# Designing a minibinder for an Amycolatopsis methyltransferase

The target is a class I SAM-dependent methyltransferase from Amycolatopsis.

Target sequence: MPESPEPAHWTPADRAETDAVLTAAGPPAGRWVLVVGSGTGVHARLFRSAGASRVVGVDADRSLIAQAQRQEERDPLGISYEAHEPLKLPVIGDFDVVVAFGVTGPLDALLARLAANLRSGGLLVLSYFGAADPAMEAFADAGLHSVGQQPVVAPVPGDPRFVVMTARHP

Starting binder: MEEFLQQVRVALFRLRKARNLVVYLLEEGGADDPEALEDAIEHLENKAKELFEVLKEYDPDLDEDDFYYFLFHFLN

Folding the sequences together gives this model.
């Protein structure tokens, strides 16, 4: 298994979120992965190093995308980075796995955007900071099935709680 | 109320992450990317603005100068 150094500036919550999402996503070897909320590219590089055959990183913050792109120029792994807000995410491709880190906003709108990037049989893994009790019918409305969820307890008092949710595209 | 508190917690969480990156770049990182610090500072400013907007939604009289004054003391 590839080793992926943990960024020194991450909080315990960053580590807990990353661990939960990577576990839910499963082995990426040979898969096309879309990473939403890619920041400076740590997660995208983790998936690429673990054997994903194509990785696209997306983040709303142009400054973080610029950092990720410069890192890609210095040490090319073949990762593409694009600046998009999750609620305005275009159709980038038909991915085997779509992972979204730390997203907020209306769940139904998010799911429509994320699901549009999944191939048939593809896996969605969503780390969601929205409502405490997400409306699970939003997944069925987006045409997704096999829905699972795991609440993640905030490691530090005052940090947001979040839910890791999984679903499949028919 | 509960939704407001969660919004504040999320905005604060994102702000602390942005601050941690800036601190890291000031102390250790960024030798191979001389633009990284400037980008991280811009990101931090964006997260501070997001927190301000969350708080202003519930307190429209919140003064921007007071907010940044307290924020700098909180982040120290």
């Amino acid at each position: 298994m590839p080793e992926s150094p943990e960024p020194a500036h991450w909080t315990p919550a960053d580590r807990a979120e990353t661990d939960a999402v990577l576990t839910a996503a499963g082995p990426p070897a040979g898969r096309w992965v879309l990473v939403v909320g890619s920041g400076t590219g740590v997660h995208a590089r983790l998936f690429r190093s673990a054997g994903a055959s194509r990785v696209v990183g997306v983040d709303a913050d142009r400054s973080l995308i610029a950092q990720a792109q410069r890192q890609e120029e210095r040490d090319p792994l073949g990762i593409s980075y694009e600046a998009h807000e999750p609620l305005k995410l275009p159709v980038i491709g038909d991915f085997d796995v779509v992972v979204a880190f730390g997203v907020t906003g209306p769940l139904d709108a998010l799911l429509a955007r994320l699901a549009a990037n999944l191939r048939s049989g593809g896996l969605l893994v969503l780390s969601y900071f929205g409502a405490a009790d997400p409306a699970m019918e939003a997944f069925a409305d987006a045409g997704l099935h096999s829905v699972g969820q795991q609440p993640v307890v905030a490691p530090v008092p005052g940090d947001p709680r979040f839910v890791v949710m999984t679903a499949r595209h028919p | 109320m509960e939704e407001f508190l969660q919004q504040v917690r999320v905005a604060l969480f994102r702000l602390r992450k942005a601050r941690n990156l800036v601190v890291y770049l000031l102390e250790e990182g960024g030798a191979d990317d001389p633009e990284a610090l400037e980008d991280a500072i811009e990101h931090l400013e964006n997260k501070a603005k997001e927190l301000f907007e969350v708080l202003k939604e519930y307190d429209p009289d919140l003064d921007e100068d007071d907010f940044y004054y307290f924020l700098f003391h909180f982040l120290n």

Every structure and effect on binding described here is a model's presumably reasonable guess, not a measurement.

## The two helices and their connecting loop

With the starting binder as the baseline, what do K17M in helix 1 and D39S in helix 2 do?

Prediction: They are strongly deleterious, and the model cannot place the binder reliably. Binder Lys17 and Asp39 formed salt bridges with target Asp14 and Arg70, respectively. Neither neutral replacement can do that, which may explain the loss.

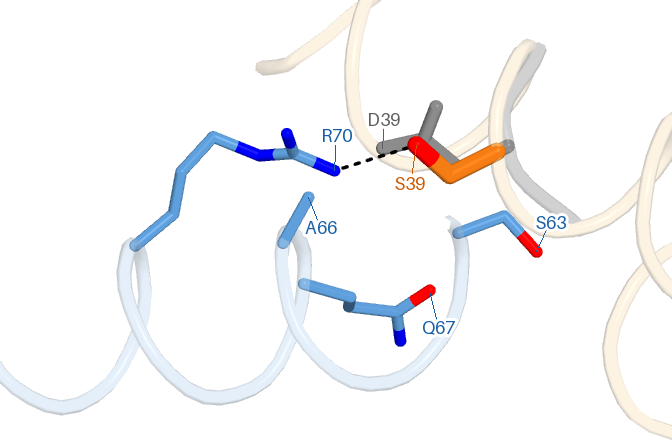
D39S near target Ser63, Ala66, Gln67 and Arg70, with the old side chain gray, the new one orange and target residues blue. Each close-up shows one of several predicted models, with close polar atoms joined by dashes; some don't hold up in repeat predictions, and the text doesn't count them.

What about Q6D in helix 1 with D33E in the loop?

Prediction: The loss is large, with no dependable binding geometry. Binder Gln6 hydrogen-bonded to the backbone of target Phe129 and Arg161, while binder Asp33 paired with target Arg70 and Arg74. Aspartate lacks glutamine's reach and donor group; glutamate keeps the charge but shifts it.

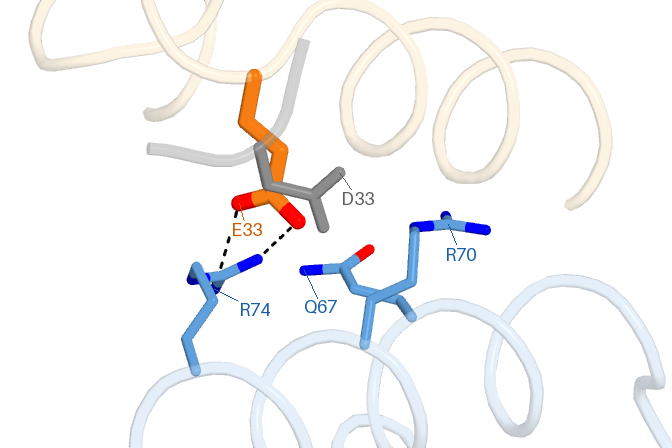
D33E beside target Gln67, Arg70 and Arg74.

How does the binder take L21G in helix 1 with A40I in helix 2?

Prediction: The pair is highly damaging, leaving its placement uncertain. Binder Leu21 rested against target His9, whereas binder Ala40 had no consistent contact. Glycine removes that packing and may loosen the helix, and isoleucine may crowd its neighbours.

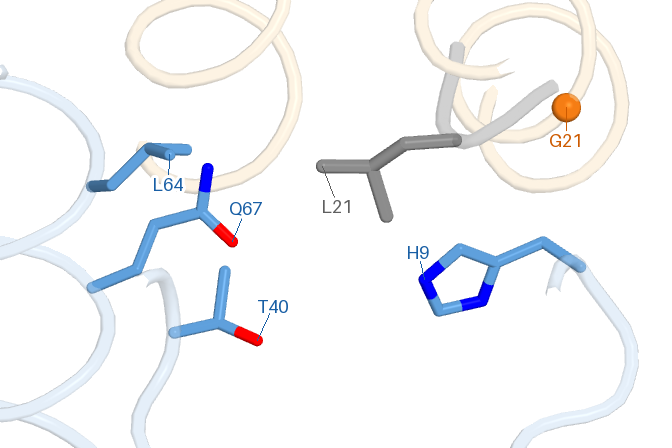
L21G overlaid on the baseline pose, with target His9, Thr40, Leu64 and Gln67.

What happens with L21K and D39N?

Prediction: They destabilize the complex. Binder Lys21 still lies against target His9. Binder Asn39 touches target Ser63 and Gln67 but, being uncharged, gives up the salt bridge to Arg70, a plausible cost.

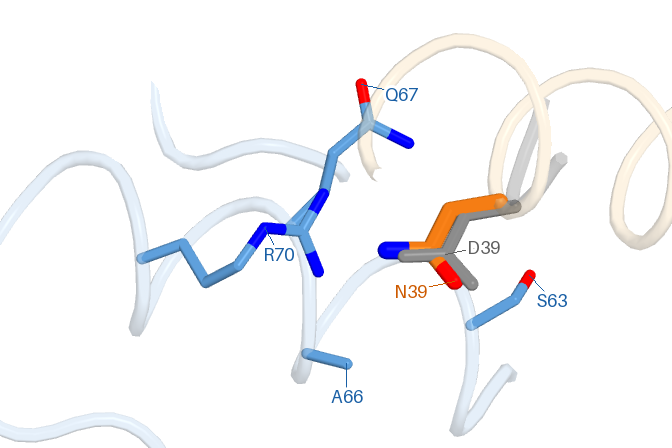
D39N among target Ser63, Ala66, Gln67 and Arg70.

And D39T with N46H, both in helix 2?

Prediction: This design is deleterious. Binder Thr39 keeps contact with target Ser63 but cannot pair with Arg70. Binder His46, like the asparagine before it, only grazes target Asp61, so it seems to offer little compensation.

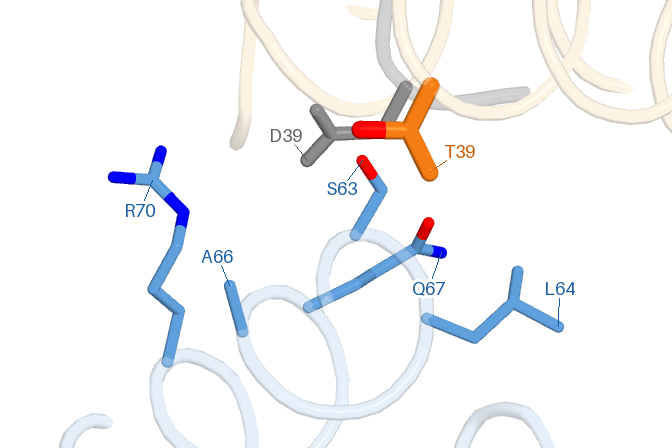
D39T with target Ser63, Leu64, Ala66, Gln67 and Arg70.

What follows from E2D, at the start of helix 1, and D33V?

Prediction: A severe loss follows, and no trustworthy arrangement emerges. Binder Glu2 formed a salt bridge with target Arg161, which the shorter aspartate may struggle to reach. Valine at binder position 33 offers no charge for target Arg70 and Arg74.

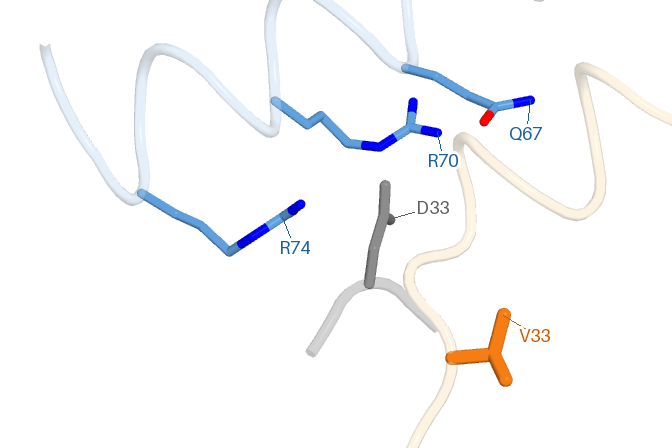
D33V superimposed on the baseline pose, near target Gln67, Arg70 and Arg74.

## The face of helix 2 and its neighbours

How do A36D and N46K fare?

Prediction: They are beneficial. Binder Ala36 simply touched target Gln67, but Asp36 forms salt bridges with target Arg70 and Arg74. Binder Lys46 turns a marginal contact into a salt bridge with target Asp61 and a hydrogen bond to Ser63. Both match local charge, though their shares of the gain are unknown. This design becomes the baseline.

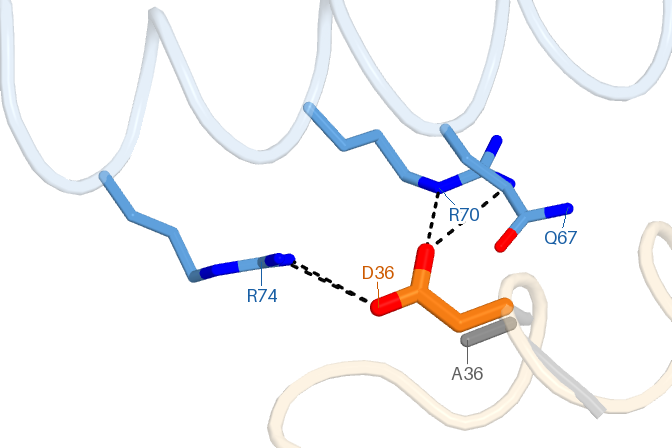
A36D facing target Gln67, Arg70 and Arg74.

What is the effect of N20H in helix 1 with H43L in helix 2?

Prediction: They greatly destabilize the complex. Binder His20 preserves asparagine's hydrogen bond to the backbone of target His9 and adds contact with Thr11. Binder Leu43 still touches target Leu64 but loses histidine's hydrogen bond to Asp61. Depriving that carboxylate of a partner is the likelier cause.

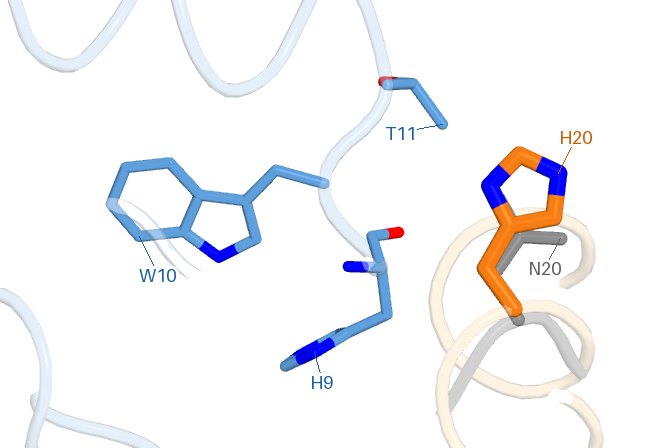
N20H alongside target His9, Trp10 and Thr11.

## Along helix 1

What do Q7A and L25Q bring?

Prediction: They bring a gain. Binder position 7 has no lasting target contact either way, although alanine generally favors helices. Binder Leu25 only brushed target Gln67, whereas Gln25 hydrogen-bonds to it, amide to amide. Binder Leu21 also picks up target Thr40. The new bond may explain the gain, and both changes join the baseline.

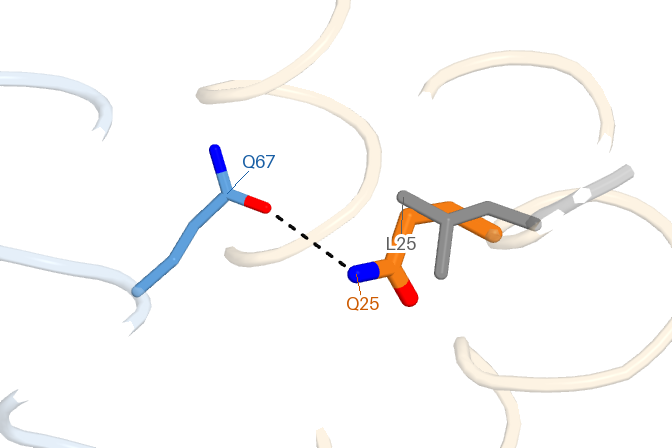
L25Q next to target Gln67.

Do F13Y and R16K make a difference?

Prediction: Together they are neutral. Binder Tyr13 retains the ring's packing against target Ala13, Phe129 and Pro160 and adds hydrogen bonds to Asp14. Binder Lys16, though still positive, loses arginine's salt bridge with target Asp159. The effects may cancel, and the baseline stays.

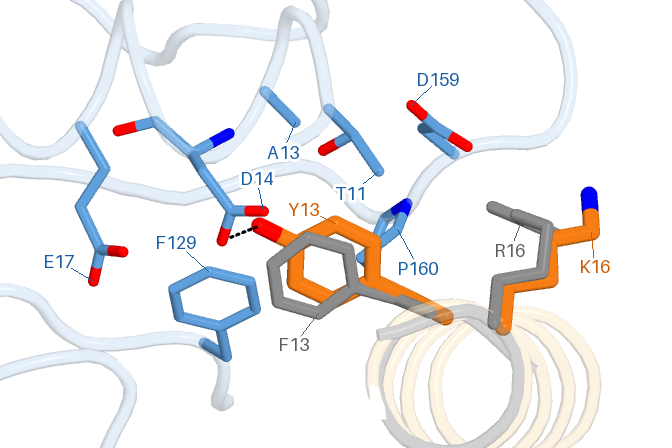
F13Y and R16K with target Thr11, Ala13, Asp14, Glu17, Phe129, Asp159 and Pro160.

## Across both helices and the loop

What comes of E3Q in helix 1 with D39E?

Prediction: The combination is damaging. Binder position 3 goes from fringe contacts to packing against target Ala131. Binder Glu39 keeps aspartate's contacts, including the salt bridge to target Arg70, but binder Glu35 loses its packing and backbone hydrogen bond there. The longer side chain may disturb this acidic cluster.

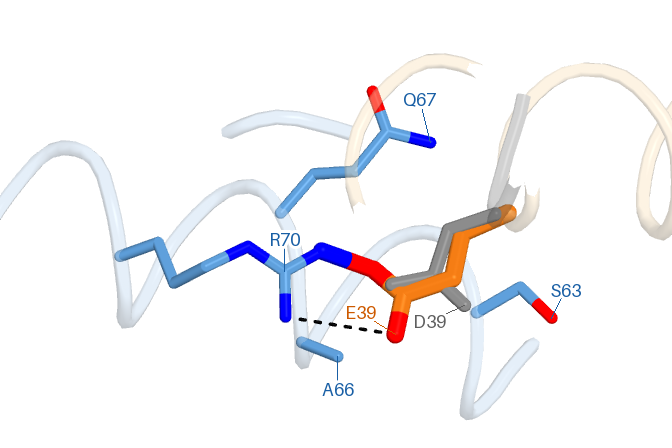
D39E near target Ser63, Ala66, Gln67 and Arg70.

What if R16T accompanies D39N?

Prediction: The result is a large loss. Binder Thr16 hardly reaches target Thr11 and forfeits the salt bridge to Asp159. Binder Asn39 gains a hydrogen bond to target Ser63 through its backbone but loses the bridge to Arg70, and binder Glu42 lets go of Ser63. Removing a charge pair from each helix probably compounds the damage.

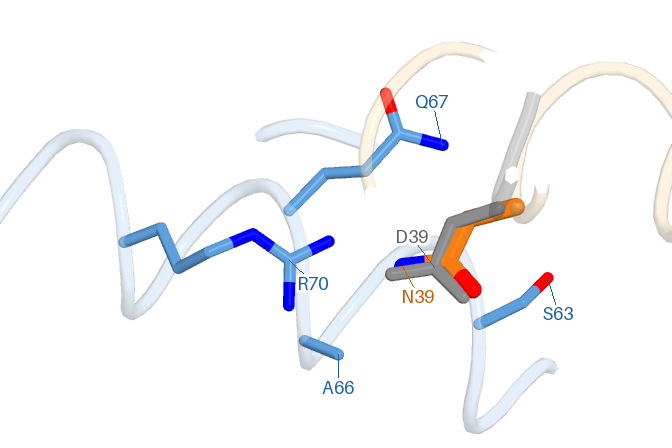
D39N beside target Ser63, Ala66, Gln67 and Arg70.

How do R9H and K17N, both in helix 1, compare with the baseline?

Prediction: They are deleterious. Binder Arg9 lay along target Gly158, Asp159 and Pro160, while histidine reaches only Pro160. Binder Asn17 trades lysine's salt bridge with target Asp14 for a hydrogen bond. Long, positive side chains appear better suited to these sites.

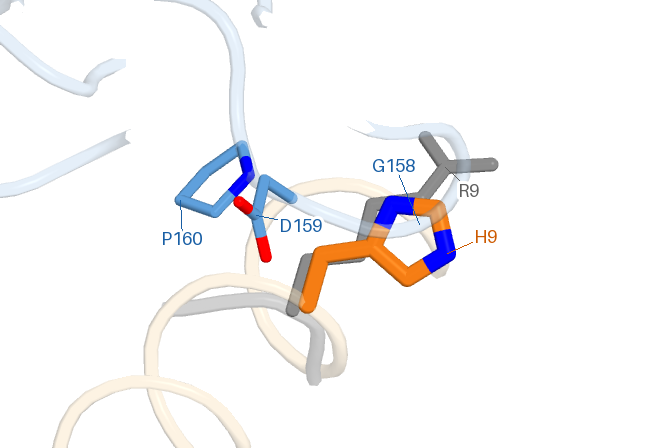
R9H by target Gly158, Asp159 and Pro160.

What about D32M in the loop with E35D in helix 2?

Prediction: These are tolerated, with essentially no net effect. Binder Met32 drops aspartate's contact with target Arg74. Binder Asp35 loses glutamate's salt bridge to target Arg70 but keeps the packing and backbone hydrogen bond. Nearby acids may cover the loss, as may a new hydrogen bond from binder Arg14 to target Thr104. The baseline is unchanged.

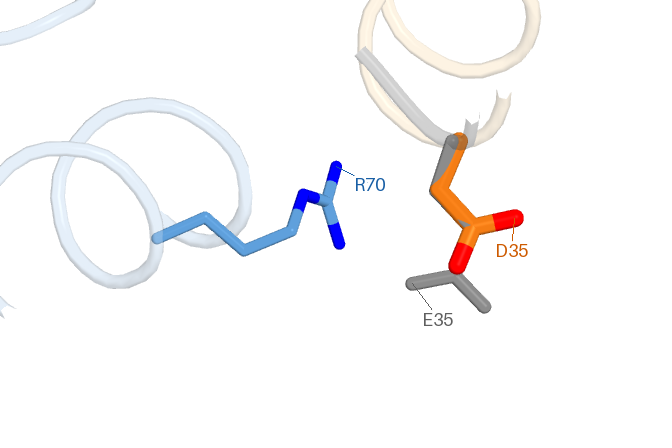
E35D against target Arg70.

Where do N20Q and D39Y lead?

Prediction: They are very damaging, and the model settles on no convincing complex. Glutamine lengthens the binder side chain that hydrogen-bonded to the backbone of target His9. Tyrosine puts a bulky, neutral ring where binder Asp39 paired with target Arg70. Either could upset the fit.

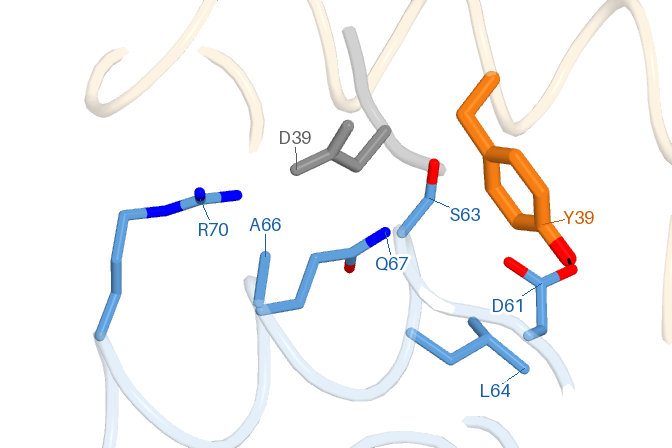
D39Y amid target Asp61, Ser63, Leu64, Ala66, Gln67 and Arg70.

What do V10I and Q25M do in helix 1?

Prediction: They sharply destabilize the complex. Binder Ile10 keeps valine's packing on target Phe129 and Pro160 and adds Thr104, but neighbouring binder Gln6 loses its hydrogen bond to the Phe129 backbone, and binder Arg9 slips off target Gly158 and Asp159. Binder Met25 loses the hydrogen bond to target Gln67. Both extra bulk and lost polarity may contribute.

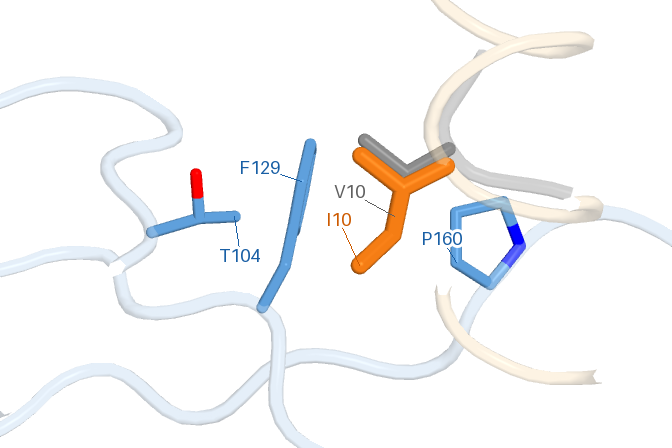
V10I with target Thr104, Phe129 and Pro160.

## What the target wants

The best design carries Q7A, L25Q, A36D and N46K. It is predicted to be far better than the starting binder, with a confidently modelled interface.

Final binder: MEEFLQAVRVALFRLRKARNLVVYQLEEGGADDPEDLEDAIEHLEKKAKELFEVLKEYDPDLDEDDFYYFLFHFLN

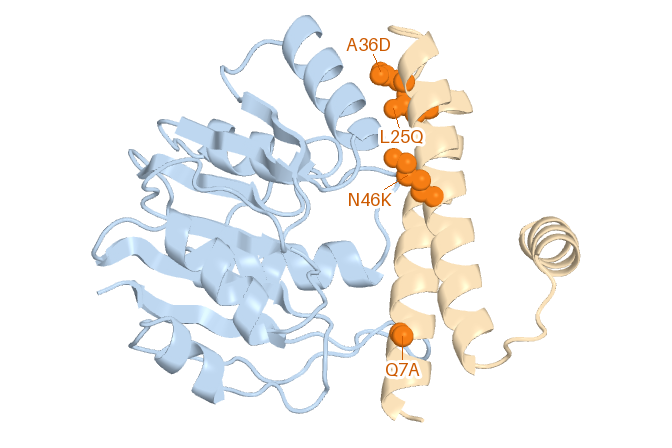
The final complex, with the target pale blue, the binder pale orange and changed side chains as orange spheres.

On helix 1, the predictions favor a compact hydrophobic residue at binder position 10 and an aromatic ring at 13, against target Phe129 and Pro160. Around them belong long, positive side chains: binder Arg9 and Arg16 by target Asp159, and binder Lys17 by target Asp14. Binder Gln6, Arg14 and Asn20 hydrogen-bond to the target backbone, while binder Leu21 covers target His9 and binder Gln25 pairs with target Gln67.

On the loop and helix 2, they favor aspartates at binder positions 33, 36 and 39, facing the target's Arg70 and Arg74 patch. Binder Glu42 supplies a hydrogen bond to target Ser63, and binder His43 and Lys46 partner target Asp61. Binder positions 32 and 35 appear more forgiving.

The predictions discourage removing central charge pairs, replacing hydrogen-bonding side chains with hydrophobic ones, and assuming that equal charge means equal fit. Every design that replaced binder Asp39 is a predicted loss, even with glutamate. Since changes always came in pairs, however, each single-position preference remains an inference.